A binder at this site on the DUF3243 domain-containing protein from Bacillales had to cover aromatic and aliphatic side chains spread across several helices, while accommodating the charged and polar groups among them.

Target sequence: MSILSDFQEWKNFLSQRVNQAEGMGMNQETINELAYQIGDYLAQGVNPENQQEKLLKELWSVANEEEQRTIAGLMVKMVNDGKK

Starting design, a helical minibinder of 76 residues: MSVKEVIRREAEEVFALEGEEGSEESEKQIERLVKISDSFVEKNFGELSEEGKKKYAPVVGNLAASLFLYFRRFFQ

Predicted starting complex, target first:
Amino acid sequence: MSILSDFQEWKNFLSQRVNQAEGMGMNQETINELAYQIGDYLAQGVNPENQQEKLLKELWSVANEEEQRTIAGLMVKMVNDGKK
Amino acid sequence: MSVKEVIRREAEEVFALEGEEGSEESEKQIERLVKISDSFVEKNFGELSEEGKKKYAPVVGNLAASLFLYFRRFFQ
């Protein structure tokens, strides 16, 4: 039932949304700031069930604000396939 | 419609596409996403008229909800 069960399809879905925001004039720094706030919300209320989720939550918990913004930026960058 | 109502509509639409609608938990998540998105619009586009802010509100709301569902897969 999941529409986006494939990780590659998730990347494409979110990449299209990021591209739409950029097309309206939101620069990468602004998009990354929104991503940071979403990640911060999730970190407060999410209980991780596997190793990858635990590692990301642990990194977020020890990171300061600038480091959290960097983590969020890398997660967004991953959906755009950093092949430049 | 207010900026918040525009944002809520978009967040609800994204959640519906992913089958996440209709629960008390999803309503609390949408409410939080609306507050985050509304504050974000005020911070980054607050000097615009109400009409100008409503131009960006749906994109911000859609993107916030989409990011939430995407990141949630890495936090769960």

Every structure and every verdict on binding came from prediction, not measurement. In each round, substitutions were made in the best design so far, called the parent, and judged against it.

Round 1 made A64L+L67A in binder helix 3. Ala64 had rested on target Leu34, and Leu67 on target Leu14, Leu34, Ala35 and Ile38. The pair was predicted to leave the binder far less able to bind, and was dropped. No reliable bound structure emerged. Crowding at position 64, a cavity at position 67, or both could have been responsible.

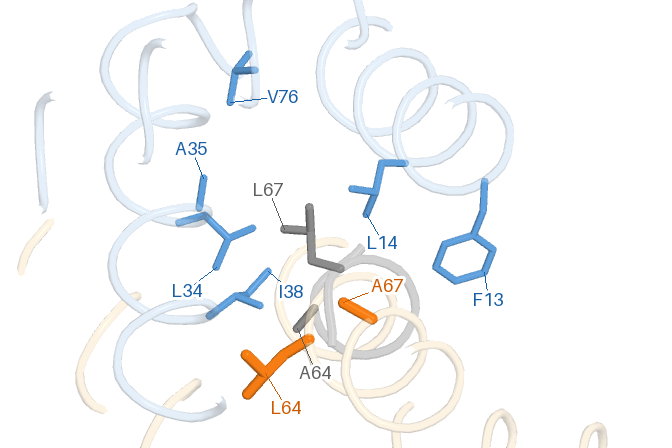
A64L+L67A near target Leu14, Leu34 and Ile38, with old side chains gray, new ones orange and target residues blue. Each close-up shows one of several predicted models, with close polar atoms joined by dashes; the description keeps to bonds found in a majority of the models.

Round 2 made Y70L+R73Y further along helix 3. Tyr70 had contacted target Phe7, Trp10, Leu14 and Val79, and Arg73 had lain against Trp10. Predicted binding was essentially unchanged, and the parent stayed. Leu70 met target Trp10, Leu14 and Met75, while Tyr73 met Leu4, suggesting that one set of nonpolar contacts had been traded for another.

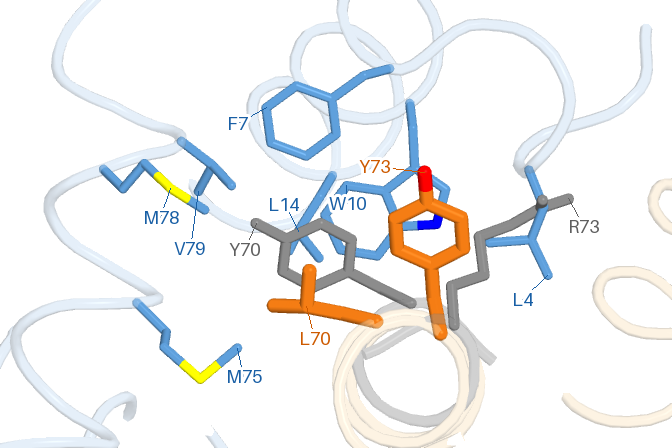
Y70L+R73Y with target Leu4, Phe7, Trp10, Leu14 and Met75.

Round 3 made V60I in helix 3, where the valine had only grazed target Met26 and Leu34. In the model this looked like a wash, and it was not kept. Ile60 settled against Met26, but the extra carbon probably buried too little surface to matter.

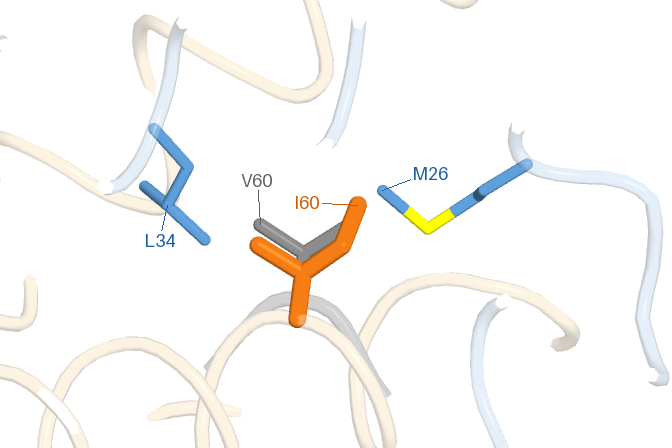
V60I beside target Met26 and Leu34.

Round 4 made R32Y+I36H in binder helix 2. Both old residues had touched target Tyr41, and Ile36 had also reached Ile38. The variant was expected to bind about as well as the parent, which was retained. Tyr32 stayed on Tyr41, and His36 hydrogen-bonded to target Gln37, perhaps offsetting the lost isoleucine packing.

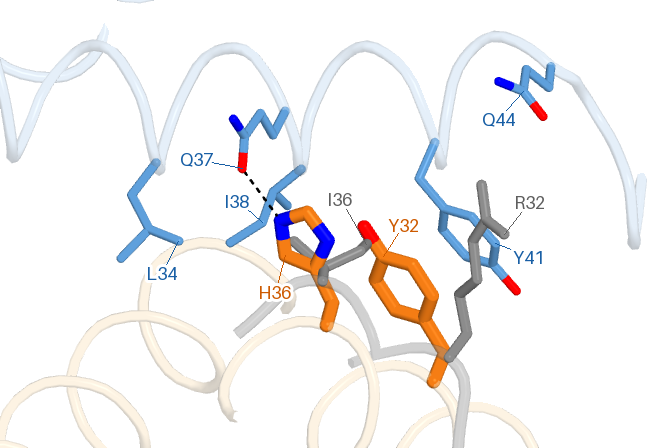
R32Y+I36H near target Gln37, Ile38 and Tyr41.

Round 5 made F45M+R73T. Phe45, in helix 2, had leaned on target Met26, and Arg73 on target Trp10. Computed binding hardly moved, so neither substitution was adopted. Met45 preserved the Met26 contact, while Thr73 found no stable partner. The contact between Arg73 and Trp10 therefore seemed dispensable.

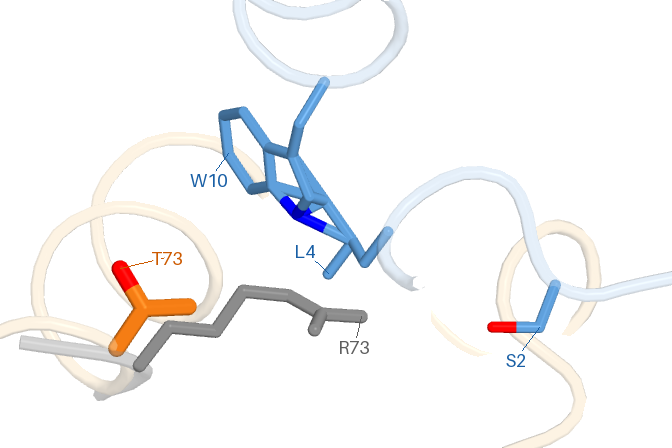
R73T with target Ser2, Leu4 and Trp10.

Round 6 made I36P, replacing the helix 2 isoleucine that lay against target Ile38 and Tyr41. The prediction amounted to a tie, and the parent stood. Pro36 only brushed target Gln37, while binder Ala64 picked up Ile38. Since proline usually strains a helix, this tolerance suggested that little depended on position 36.

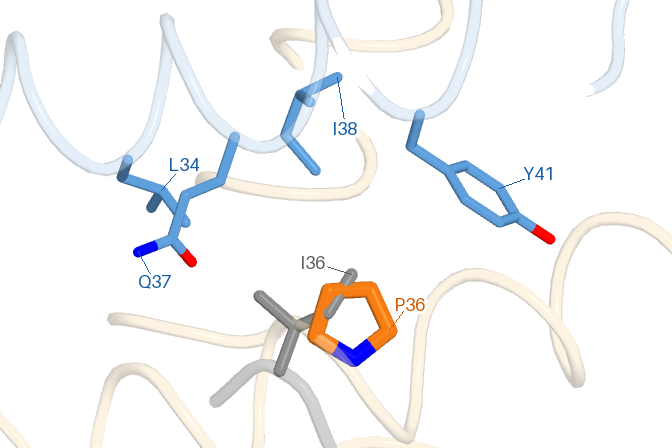
I36P near target Gln37, Ile38 and Tyr41.

Round 7 made L63K+A64M in helix 3. Leu63 had sat against target Arg17 and Leu34, and Ala64 against Leu34. The binder's predicted ability to bind fell steeply, and the pair was discarded. The complex could not be modelled with confidence. Lysine may have brought a positive charge into a nonpolar patch beside Arg17, and methionine may have been too large. As in round 1, enlargement at position 64 could not be separated from the accompanying change.

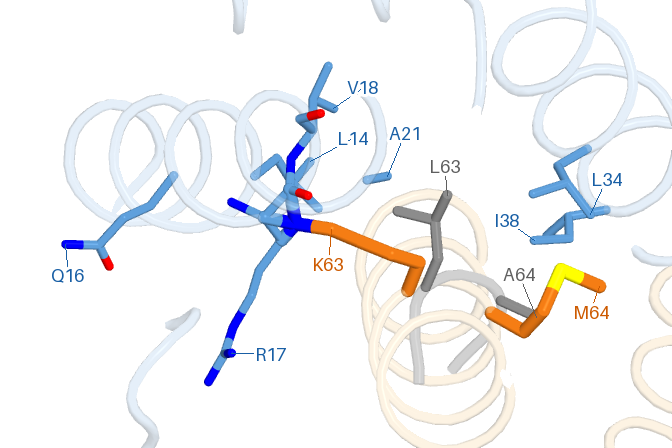
L63K+A64M among target Arg17, Val18, Leu34 and Ile38.

Round 8 made F40N+L69I. Phe40, in helix 2, had covered target Met26, Thr30, Glu33 and Leu34, and Leu69, in helix 3, had touched Trp10. Modelled binding was about the same, leaving the parent in place. Asn40 held only Leu34, and Ile69 remained on Trp10. A new hydrogen bond from binder Asn44 to target Thr30 may have helped compensate for the missing ring.

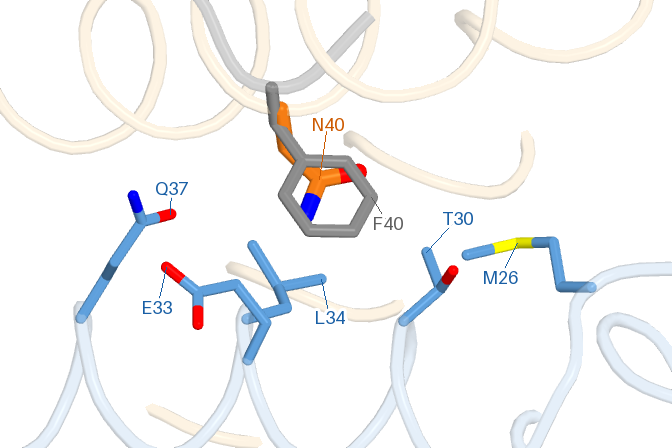
F40N with target Met26, Thr30, Glu33 and Leu34.

Round 9 made P58S+Q76R. Pro58, in helix 3, had no lasting contact with the target, and the terminal Gln76 had made a backbone hydrogen bond to target Glu53. The mutant looked neutral in the prediction and was set aside. Ser58 likewise lacked a partner, and Arg76 kept the bond, presumably because a backbone interaction depends little on the side chain.

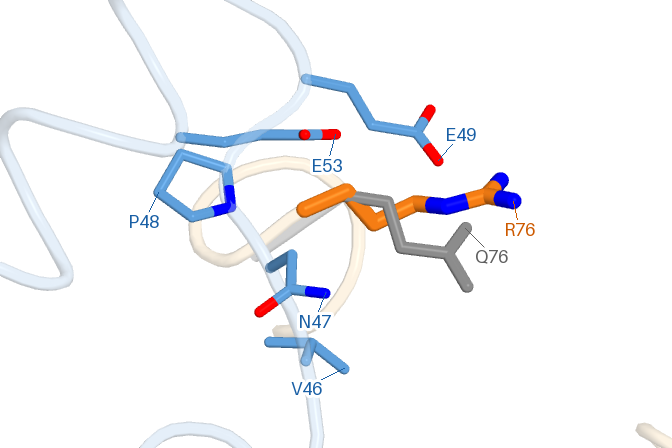
Q76R near target Asn47, Glu49 and Glu53.

Round 10 made E18A+L69F. Glu18, in binder helix 1, had skimmed target Leu4 and Trp10, while Leu69 had rested on Trp10. The variant was predicted to be better able to bind and became the parent. Ala18, Phe69 and binder Val14 all lay against Trp10, although binder Asn62 lost its hydrogen bond to target Arg17. Removing a carboxylate and adding a ring probably gave the indole a better nonpolar enclosure, but neither substitution was tested alone.

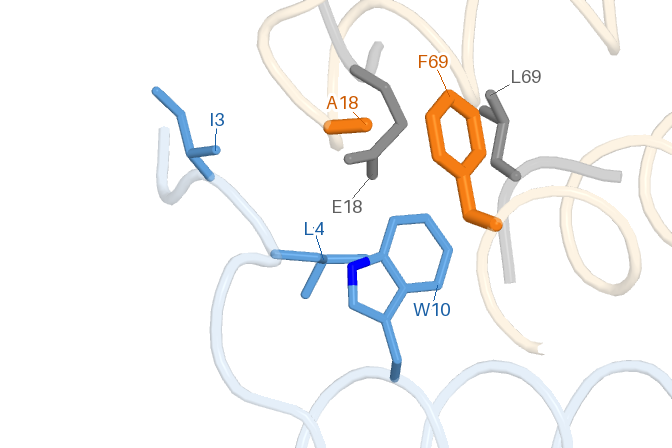
E18A+L69F around target Ile3, Leu4 and Trp10.

Round 11 made K55R+F74A in helix 3. Lys55 had scarcely reached target Met24, whereas Phe74 had engaged target Phe7, Leu56 and Met75. Predicted binding improved, and both substitutions were carried forward. Arg55 remained marginal, Ala74 kept only Phe7, and binder Ala64 and Phe71 gained contact with target Ile38. Losing the bulky ring may have let the helix seat differently, though the gain could not be assigned to either change.

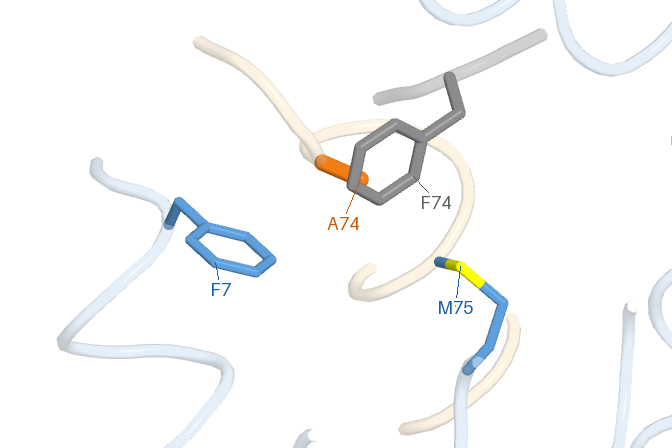
F74A with target Phe7 and Met75, the old binder overlaid on the new pose.

Round 12 made L17N+F71L. Leu17, in helix 1, had touched target Leu4 and Phe13 and shared a backbone hydrogen bond with Leu4. Phe71, in helix 3, had nestled among target Ala35, Ile38, Gly39, Leu42, Leu56 and Met75. The mutant looked like a step backward in the model and was rejected. Asn17 merely grazed target Arg17, and Leu71 retained only Ile38 and Met75. Lost hydrophobic packing at either position could have explained the decline.

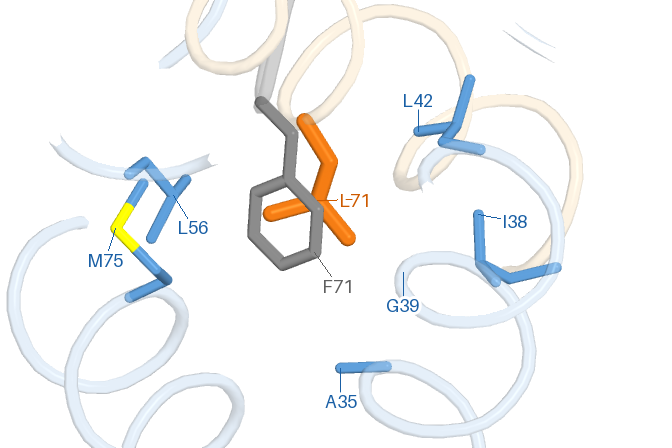
F71L among target Ala35, Ile38, Gly39, Leu42, Leu56 and Met75.

Round 13 made N44H+N62D. Asn44, in helix 2, had lightly touched target Thr30, and Asn62, in helix 3, had lain against target Arg17. The variant was computed to be about as able to bind as the parent, and was not kept. His44 stayed peripheral, while Asp62 formed a salt bridge with Arg17. The cost of stripping water from the charges may have cancelled their attraction.

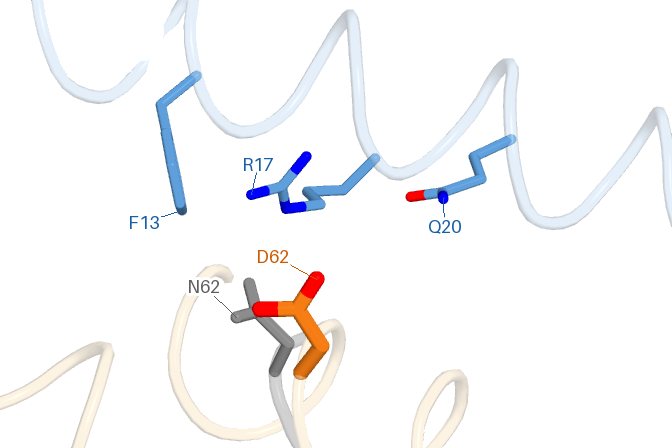
N62D beside target Phe13, Arg17 and Gln20.

Round 14 made Y56F+F68L in helix 3. Tyr56 had contacted target Met24 and hydrogen-bonded to its backbone, and Phe68 had covered target Tyr41 and Leu42. Expected binding was effectively unchanged, and the parent remained. Phe56 lost the bond but touched Met24 and Met26, while Leu68 met Ile38, Tyr41 and Leu42. Nonpolar coverage appeared sufficient at both positions.

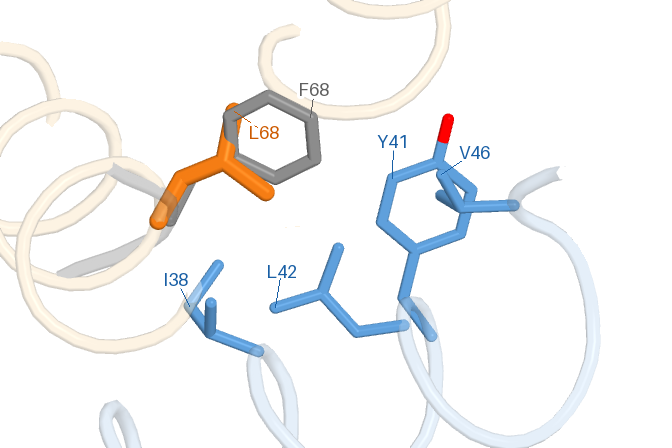
F68L with target Ile38, Tyr41 and Leu42.

Round 15 made R73A. In the current parent, this helix 3 arginine had hydrogen-bonded to the backbone of target Leu4. The prediction pointed to an improvement, and the mutant became the parent. Ala73 rested on target Phe7, and binder Tyr70, Phe71 and Phe75 gained target Trp10, Ala72 and Leu55, respectively. A small, helix-favoring methyl group may have fitted more snugly. Tyrosine and threonine had brought no evident gain here, although both were tested in pairs on an earlier parent.

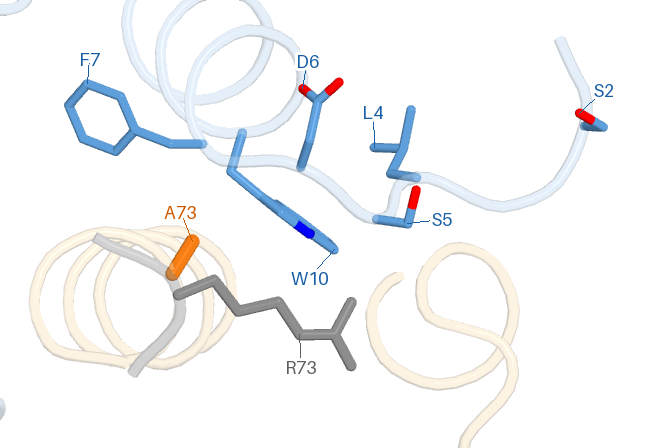
R73A near target Leu4, Phe7 and Trp10.

Round 16 made A64Q at the helix 3 alanine facing target Leu34. The substitution was predicted to leave the binder less able to bind, and was dropped. Gln64 reached both Leu34 and Ile38, while binder Ile36 shifted from target Ile38 to Gln37. A larger, polar side chain probably suited this tight nonpolar space poorly, consistent with the losses seen when leucine or methionine occupied it in paired substitutions.

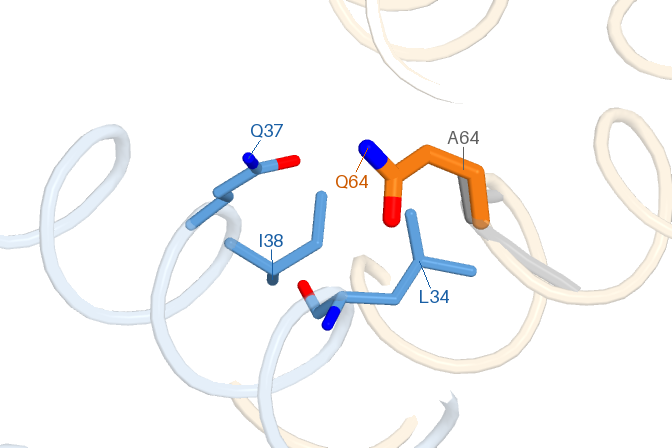
A64Q with target Leu34, Gln37 and Ile38.

The best design was that of round 15, carrying E18A+K55R+L69F+R73A+F74A. Its interface was modelled confidently, and its predicted binding was far better than that of the starting design.

Final sequence: MSVKEVIRREAEEVFALAGEEGSEESEKQIERLVKISDSFVEKNFGELSEEGKKRYAPVVGNLAASLFFYFRAAFQ

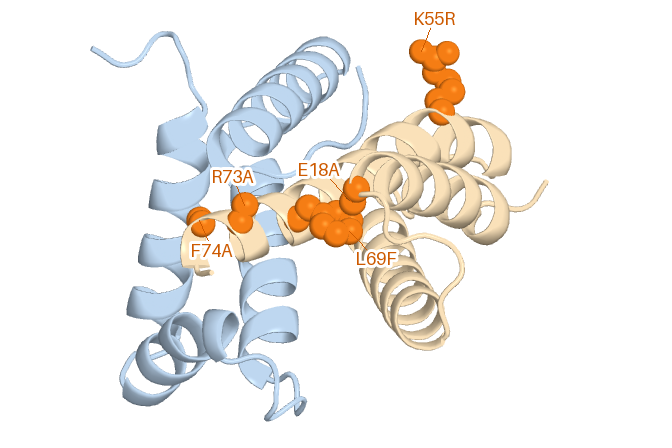
The final complex, with the target pale blue, the binder pale orange and side chains that differ from the start as orange spheres.

Overall, the predictions favored a hydrophobic face on binder helix 3. At its center, Leu63 and Leu67 covered the region around target Leu14, Leu34 and Ile38, with a small alanine at position 64. Binder Phe71 lay against target Ala35, Gly39, Leu42 and Met75, flanked by Tyr70 and Phe75, the latter never varied. Target Trp10 was best served by the nonpolar group of binder Val14, Ala18 and Phe69, with Leu17 covering nearby target Leu4, and target Phe7 by alanines at positions 73 and 74. Apart from the alanines at 64 and 73, these preferences rested on paired substitutions or on contacts alone.

The positions tested in helix 2 were tolerant, as were positions 56, 60, 68 and 70 toward other hydrophobic residues, and variants that added a hydrogen bond or salt bridge at the margins brought no predicted gain. The predictions argued against enlarging position 64 and, less directly, against a charge at 63, smaller side chains at 67 or 71, and a polar residue at 17.